Engineer: The target is a sigma factor from Streptosporangiaceae, possibly a single domain of it: MDPNDSFREFMAVHQQSLMRTAYLLTGDAHLAEDLLQSVLLKVLGRWPKLADVTSPQAYARKALVNQYIS

The starting nanobody, numbered sequentially like the target, is: QVQLQESGGGLVQAGGSLRLSCAASGRTDGRSMLGWFRKAPGKEREFVAAISWSSGRTYYADSVKGRFAFSRDNAKNTVYLQMNSLKPEDTAVYYCVALVLQYTDSSSPYNSPYWGQGTQVTVSS

None of these binders has been made or tested, so all structures and binding effects are predictions.

What does Y110R in the binder's CDR3 do?

Analyst: It ranks about the same, so the starting design remains the parent. Y110 rests against target A12, while arginine only grazes target R8, suggesting that this packing matters little.

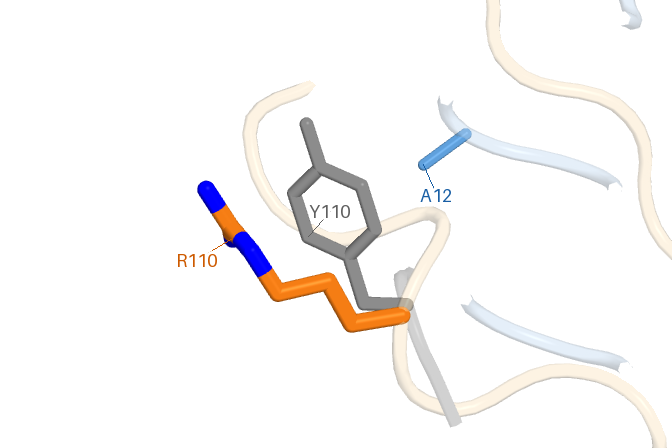
Y110R is shown near target A12, with the old side chain gray, the new one orange and the target blue. Here and below, any dashes link polar atoms that lie close in one sampled model; the discussion ignores those that don't recur across predictions.

Engineer: What about N111Y with P113L, also in CDR3?

Analyst: This variant ranks higher and becomes the parent. N111 makes a backbone hydrogen bond to target R8, whereas tyrosine lies against target M11, Q15, L36, Q37 and L40. Leucine keeps proline's contact with target L44 but not F7. Elsewhere, binder E44, R45 and P109 gain contacts, while R31 and L99 lose backbone bonds to target Q37. Covering a largely nonpolar patch with a ring plausibly helps, though neither change is isolated.

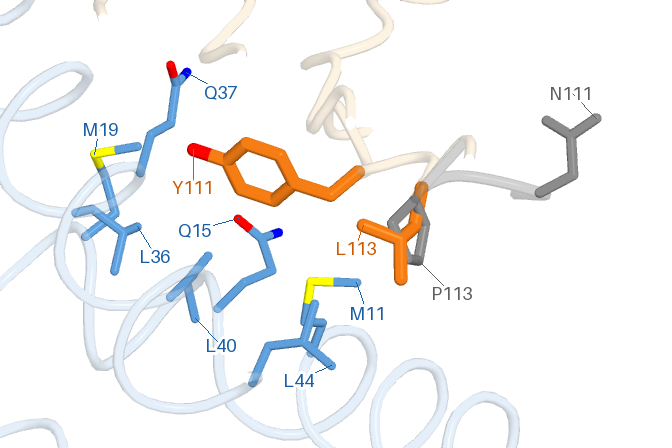
N111Y and P113L are shown with target M11, Q15, Q37, L40 and L44, the old binder overlaid on the new pose.

Engineer: And M33Q in CDR1?

Analyst: It ranks lower. Methionine touches target D34, Q37, S38 and L41. Glutamine loses D34 and adds a hydrogen bond to the S38 backbone, but a polar amide may be a poorer neighbor for L41.

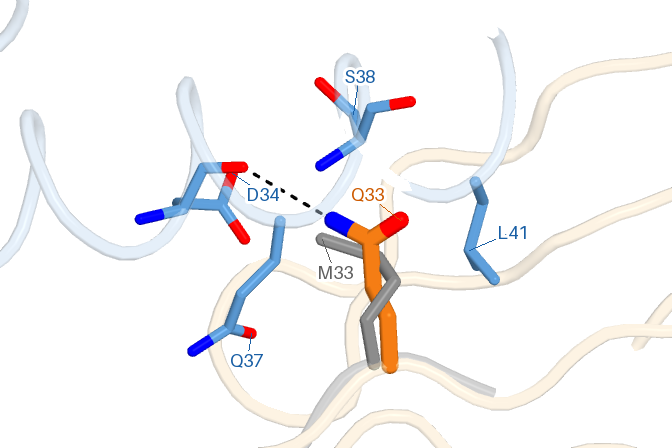
M33Q is shown with target D34, Q37, S38 and L41.

Engineer: How do T104D and S112D in CDR3 fare?

Analyst: They are predicted to stabilize the complex, and both carry forward. Neither position holds a lasting target contact in the parent or the variant, so contacts don't explain the gain. A longer-range effect of negative charge is possible.

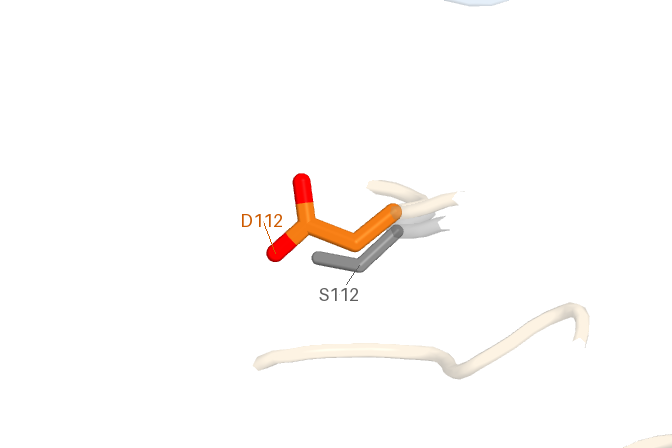
S112D is shown with no target residue close enough to draw.

Engineer: What happens with L101F and L113A in that loop?

Analyst: The variant ranks far lower. Binder position 101 swaps faint contacts with target E33 and Q37 for one with Q15. A113 still touches target L44 but loses the backbone bond to R8, and binder F37 also leaves L44. Alanine may be too small here, though either change could be responsible.

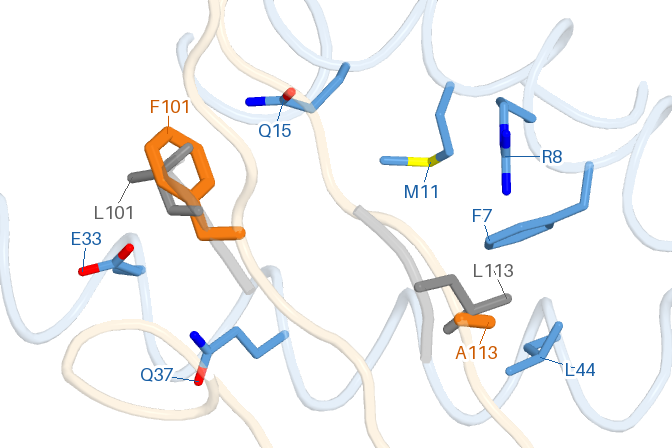
L113A and L101F are shown with target R8, Q15, E33, Q37 and L44.

Engineer: What about S52A and S54D in CDR2?

Analyst: Together they rank lower. Alanine lacks the hydroxyl through which S52 bonds to target D34, and position 54 loses its light touch on D34. The missing bond, or repulsion between the aspartates, could account for it.

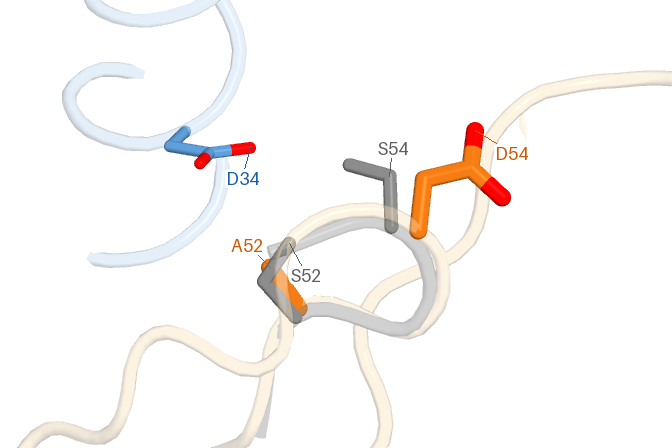
S52A and S54D are shown with target D34.

Engineer: Suppose M33S in CDR1 is paired with Y59K in CDR2?

Analyst: That is predicted to destabilize the complex greatly. Serine keeps only target Q37 among methionine's partners. Lysine hydrogen-bonds to target Q67 but gives up tyrosine's packing against S38 and Q67. Binder F37 and F47 also lose target L41 and K42, respectively. New polar contacts apparently cannot replace so much packing.

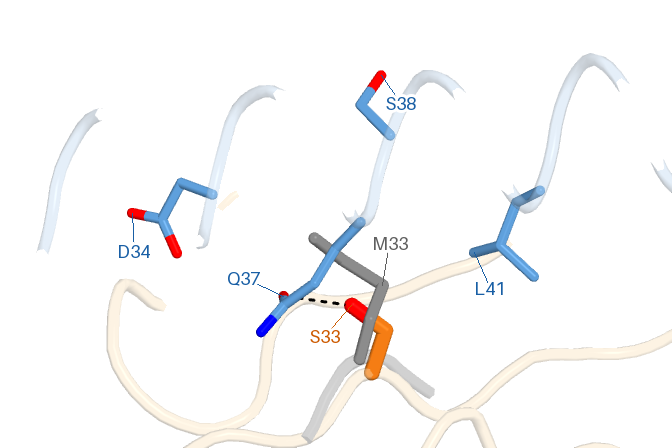
M33S is shown with target D34, Q37, S38 and L41.

Engineer: And L99S alone, in CDR3?

Analyst: It ranks far lower. Leucine nestles among target M11, Q37, L40 and L41. Serine retains L41 and makes a backbone bond to Q37, but no longer reaches M11 or L40. This spot seems to need hydrophobic bulk.

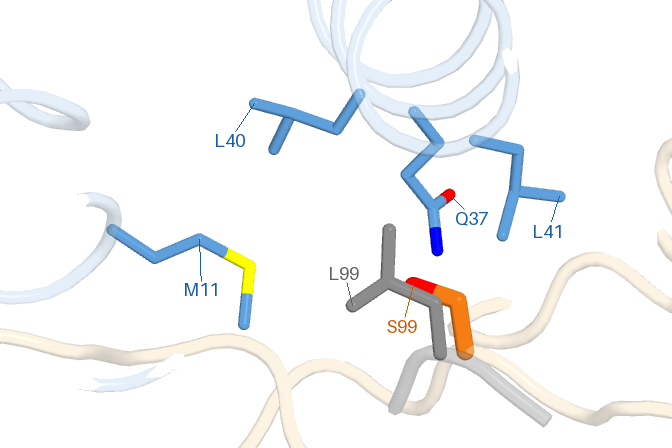
L99S is shown with target M11, Q37, L40 and L41.

Engineer: How about S52N in CDR2 with S108D in CDR3?

Analyst: The pair ranks far below the parent. Asparagine bonds to target Q37 as well as D34, and aspartate turns a glancing contact with target Q16 into a hydrogen bond. However, binder S55 loses its bond to D34, and binder F47 leaves target K42. The larger asparagine may disturb its neighbors, though its effect isn't separable.

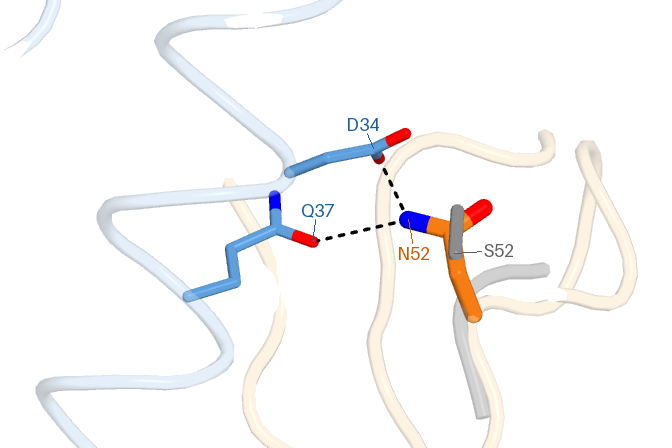
S52N is shown with target D34 and Q37.

Engineer: What do L101K and L113A do in CDR3?

Analyst: A large destabilization is predicted. Lysine forms a salt bridge with target E33, which leucine only brushes, but A113 again loses the bond to target R8. Binder M33 and F37 lose target L41 and L44, respectively. Both variants containing L113A fall sharply, which casts suspicion on it without isolating it.

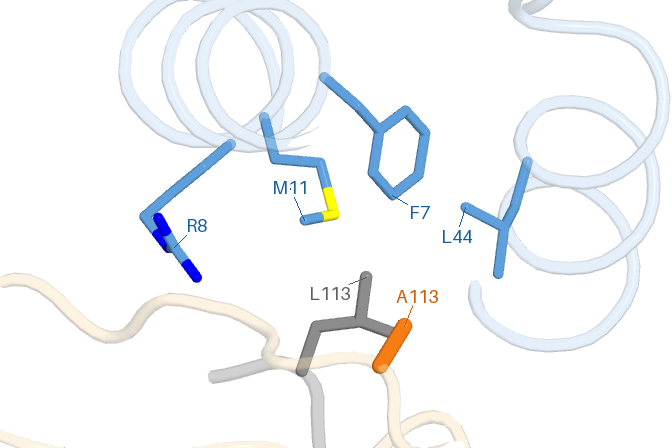
L113A is shown with target F7, R8, M11 and L44.

Engineer: What about Y59Q in CDR2?

Analyst: It ranks lower. A hydrogen bond to target S38 replaces the ring's packing against S38 and Q67, and binder F47 loses target K42. As the lysine variant also suggests, a broad aromatic face seems to suit this site better than a flexible polar chain.

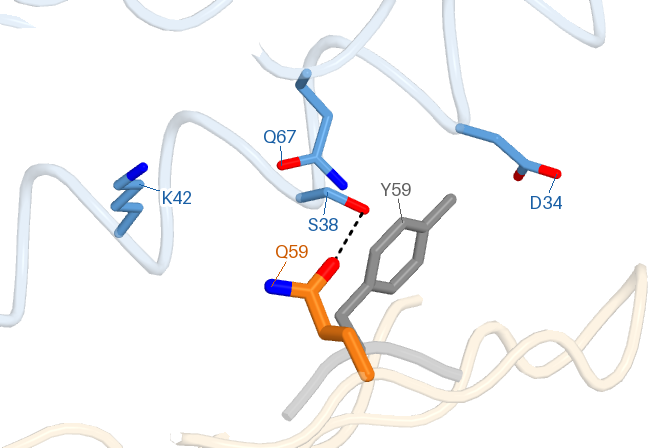
Y59Q is shown with target D34, S38, K42 and Q67.

Engineer: And L113V in CDR3?

Analyst: The ranking is essentially unchanged, and the parent keeps leucine. Valine preserves the backbone bond to target R8 and leans on R8 instead of L44. Binder E44 and R45 lose target P48 and N4, so those contacts look dispensable. A branched nonpolar residue that maintains the R8 bond may be enough.

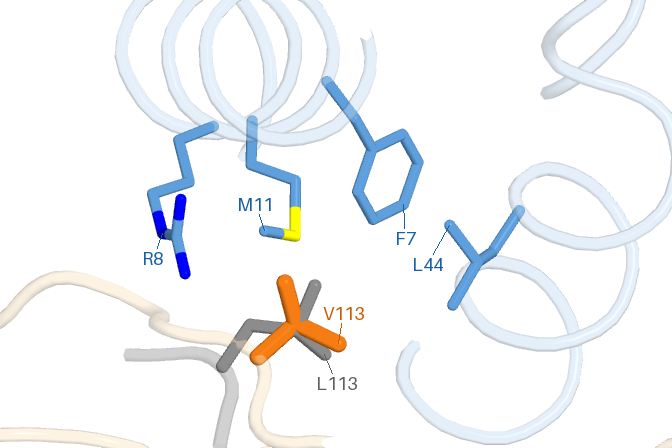
L113V is shown with target F7, R8, M11 and L44.

Engineer: What comes of L34F in CDR1 with S54A in CDR2?

Analyst: They rank level with the parent and aren't kept. Binder position 34 only skims target L41 with either side chain, and alanine drops serine's faint contact with target D34. Both positions appear peripheral.

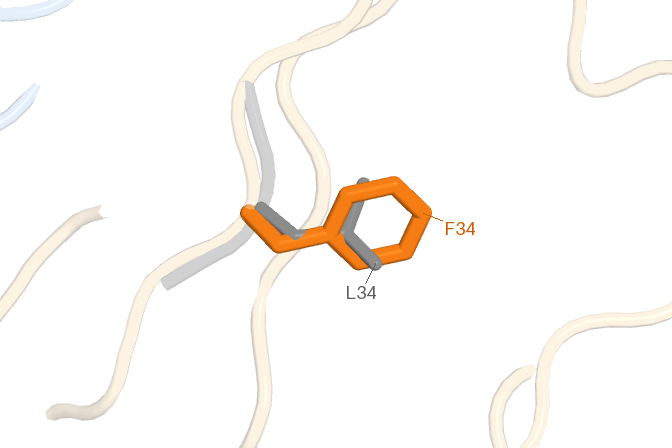
L34F is shown with no target residue close enough to draw.

Engineer: How do S55T and R57V in CDR2 compare?

Analyst: They rank lower. Threonine preserves the hydrogen bond to target D34, while valine loses arginine's slight contacts with target L31 and D34. Removing a positive charge near D34 may be the cost, although threonine's extra methyl could also matter.

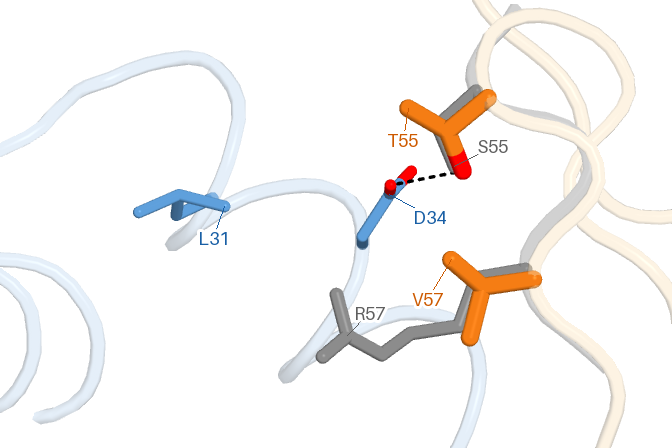
S55T and R57V are shown with target L31 and D34.

Engineer: What about S54G in CDR2 with L113Q in CDR3?

Analyst: This variant ranks far lower. Glycine gives up a marginal contact with target D34. Glutamine stays against target L44 and bonds to N4, but the backbone bond to R8 disappears, and binder L99 loses target M11. That fits a preference for leucine or valine at 113, though glycine might also loosen CDR2.

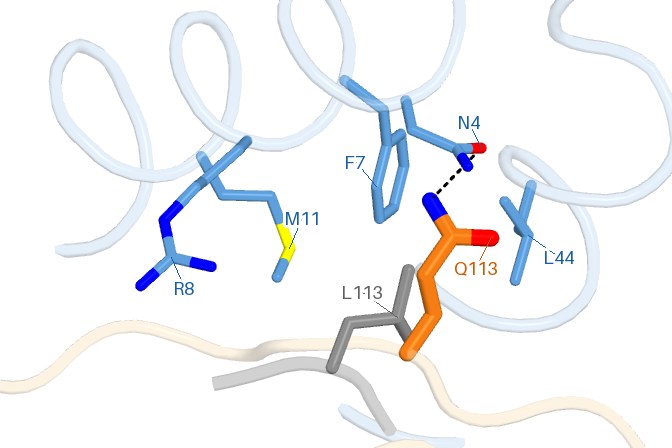
L113Q is shown with target N4, F7, R8, M11 and L44.

Engineer: And A50D in CDR2?

Analyst: Predicted stability is about the same, so alanine stays. Alanine scarcely reaches target L41, whereas aspartate sits against S38 and L41, hydrogen-bonds to S38 and forms a salt bridge with K42. Binder Y59 shifts from target S38 to K42. The cost of stripping water from a carboxylate may cancel the gains.

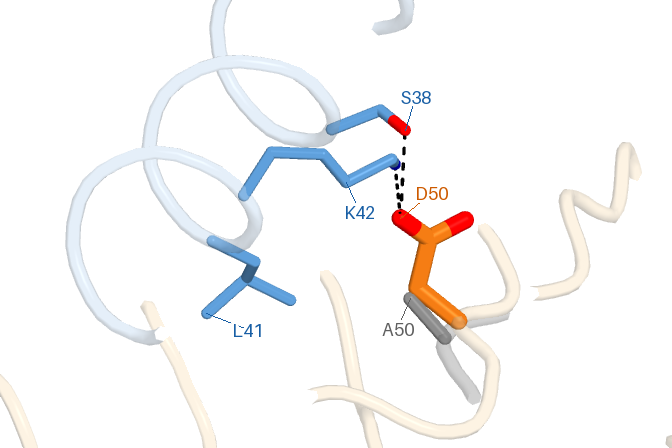
A50D is shown with target S38, L41 and K42.

Engineer: What does Y103E in CDR3 do?

Analyst: It ranks higher and is kept. Neither the parent's tyrosine nor the glutamate has a persistent target contact, so the contacts offer no explanation. Like T104D and S112D, it makes the loop more acidic, which hints at an electrostatic effect.

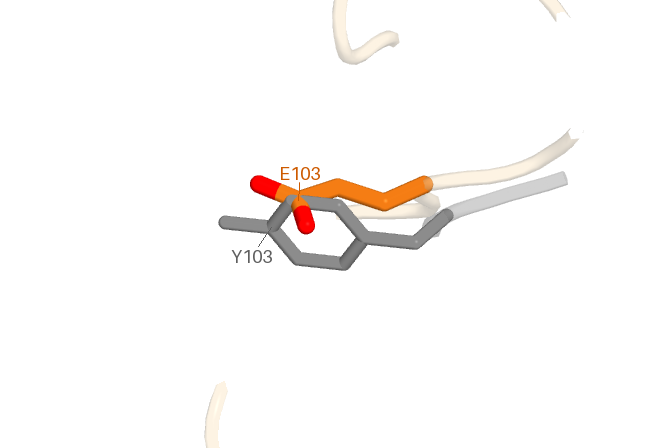
Y103E is shown with no target residue close enough to draw.

Engineer: Which design is best overall?

Analyst: The one carrying Y103E, T104D, N111Y, S112D and P113L. It ranks far higher than the start, and its interface is predicted with confidence: QVQLQESGGGLVQAGGSLRLSCAASGRTDGRSMLGWFRKAPGKEREFVAAISWSSGRTYYADSVKGRFAFSRDNAKNTVYLQMNSLKPEDTAVYYCVALVLQEDDSSSPYYDLYWGQGTQVTVSS

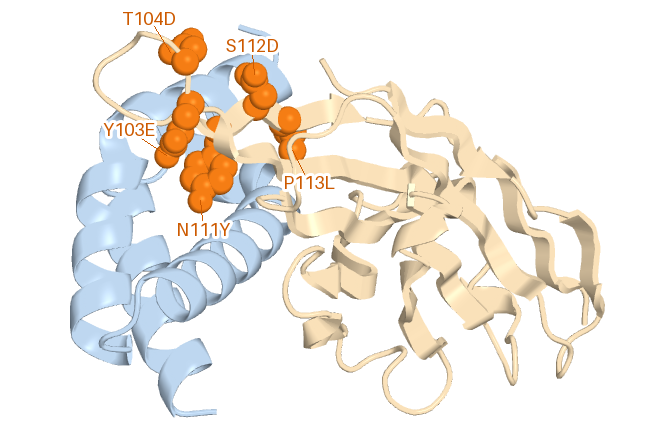
The whole final complex is shown with the target pale blue, the binder pale orange and the changed side chains as orange spheres.

Engineer: So what does this target want from a binder?

Analyst: The predictions favor nonpolar and aromatic cover over the helical surface formed by target M11, L40, L41 and L44. Binder M33, L99 and Y111 provide it, along with framework F37, F47 and W115. They also favor tyrosine at binder 59, against target S38 and Q67, and leucine or valine at 113, with its backbone bonded to target R8.

At the target's acidic edge, the modelled partners are small hydroxyls and positive charges: binder S52, S55 and R57 engage target D34, and binder R31 pairs with target E33. Acidic residues are favored at binder 103 and, as a pair, at 104 and 112, without steady contact.

The predictions argue against making binder 33, 99 or 113 small or polar, removing the ring at 59, or disturbing the residues around target D34. An added hydrogen bond or salt bridge should not be expected to repay lost packing.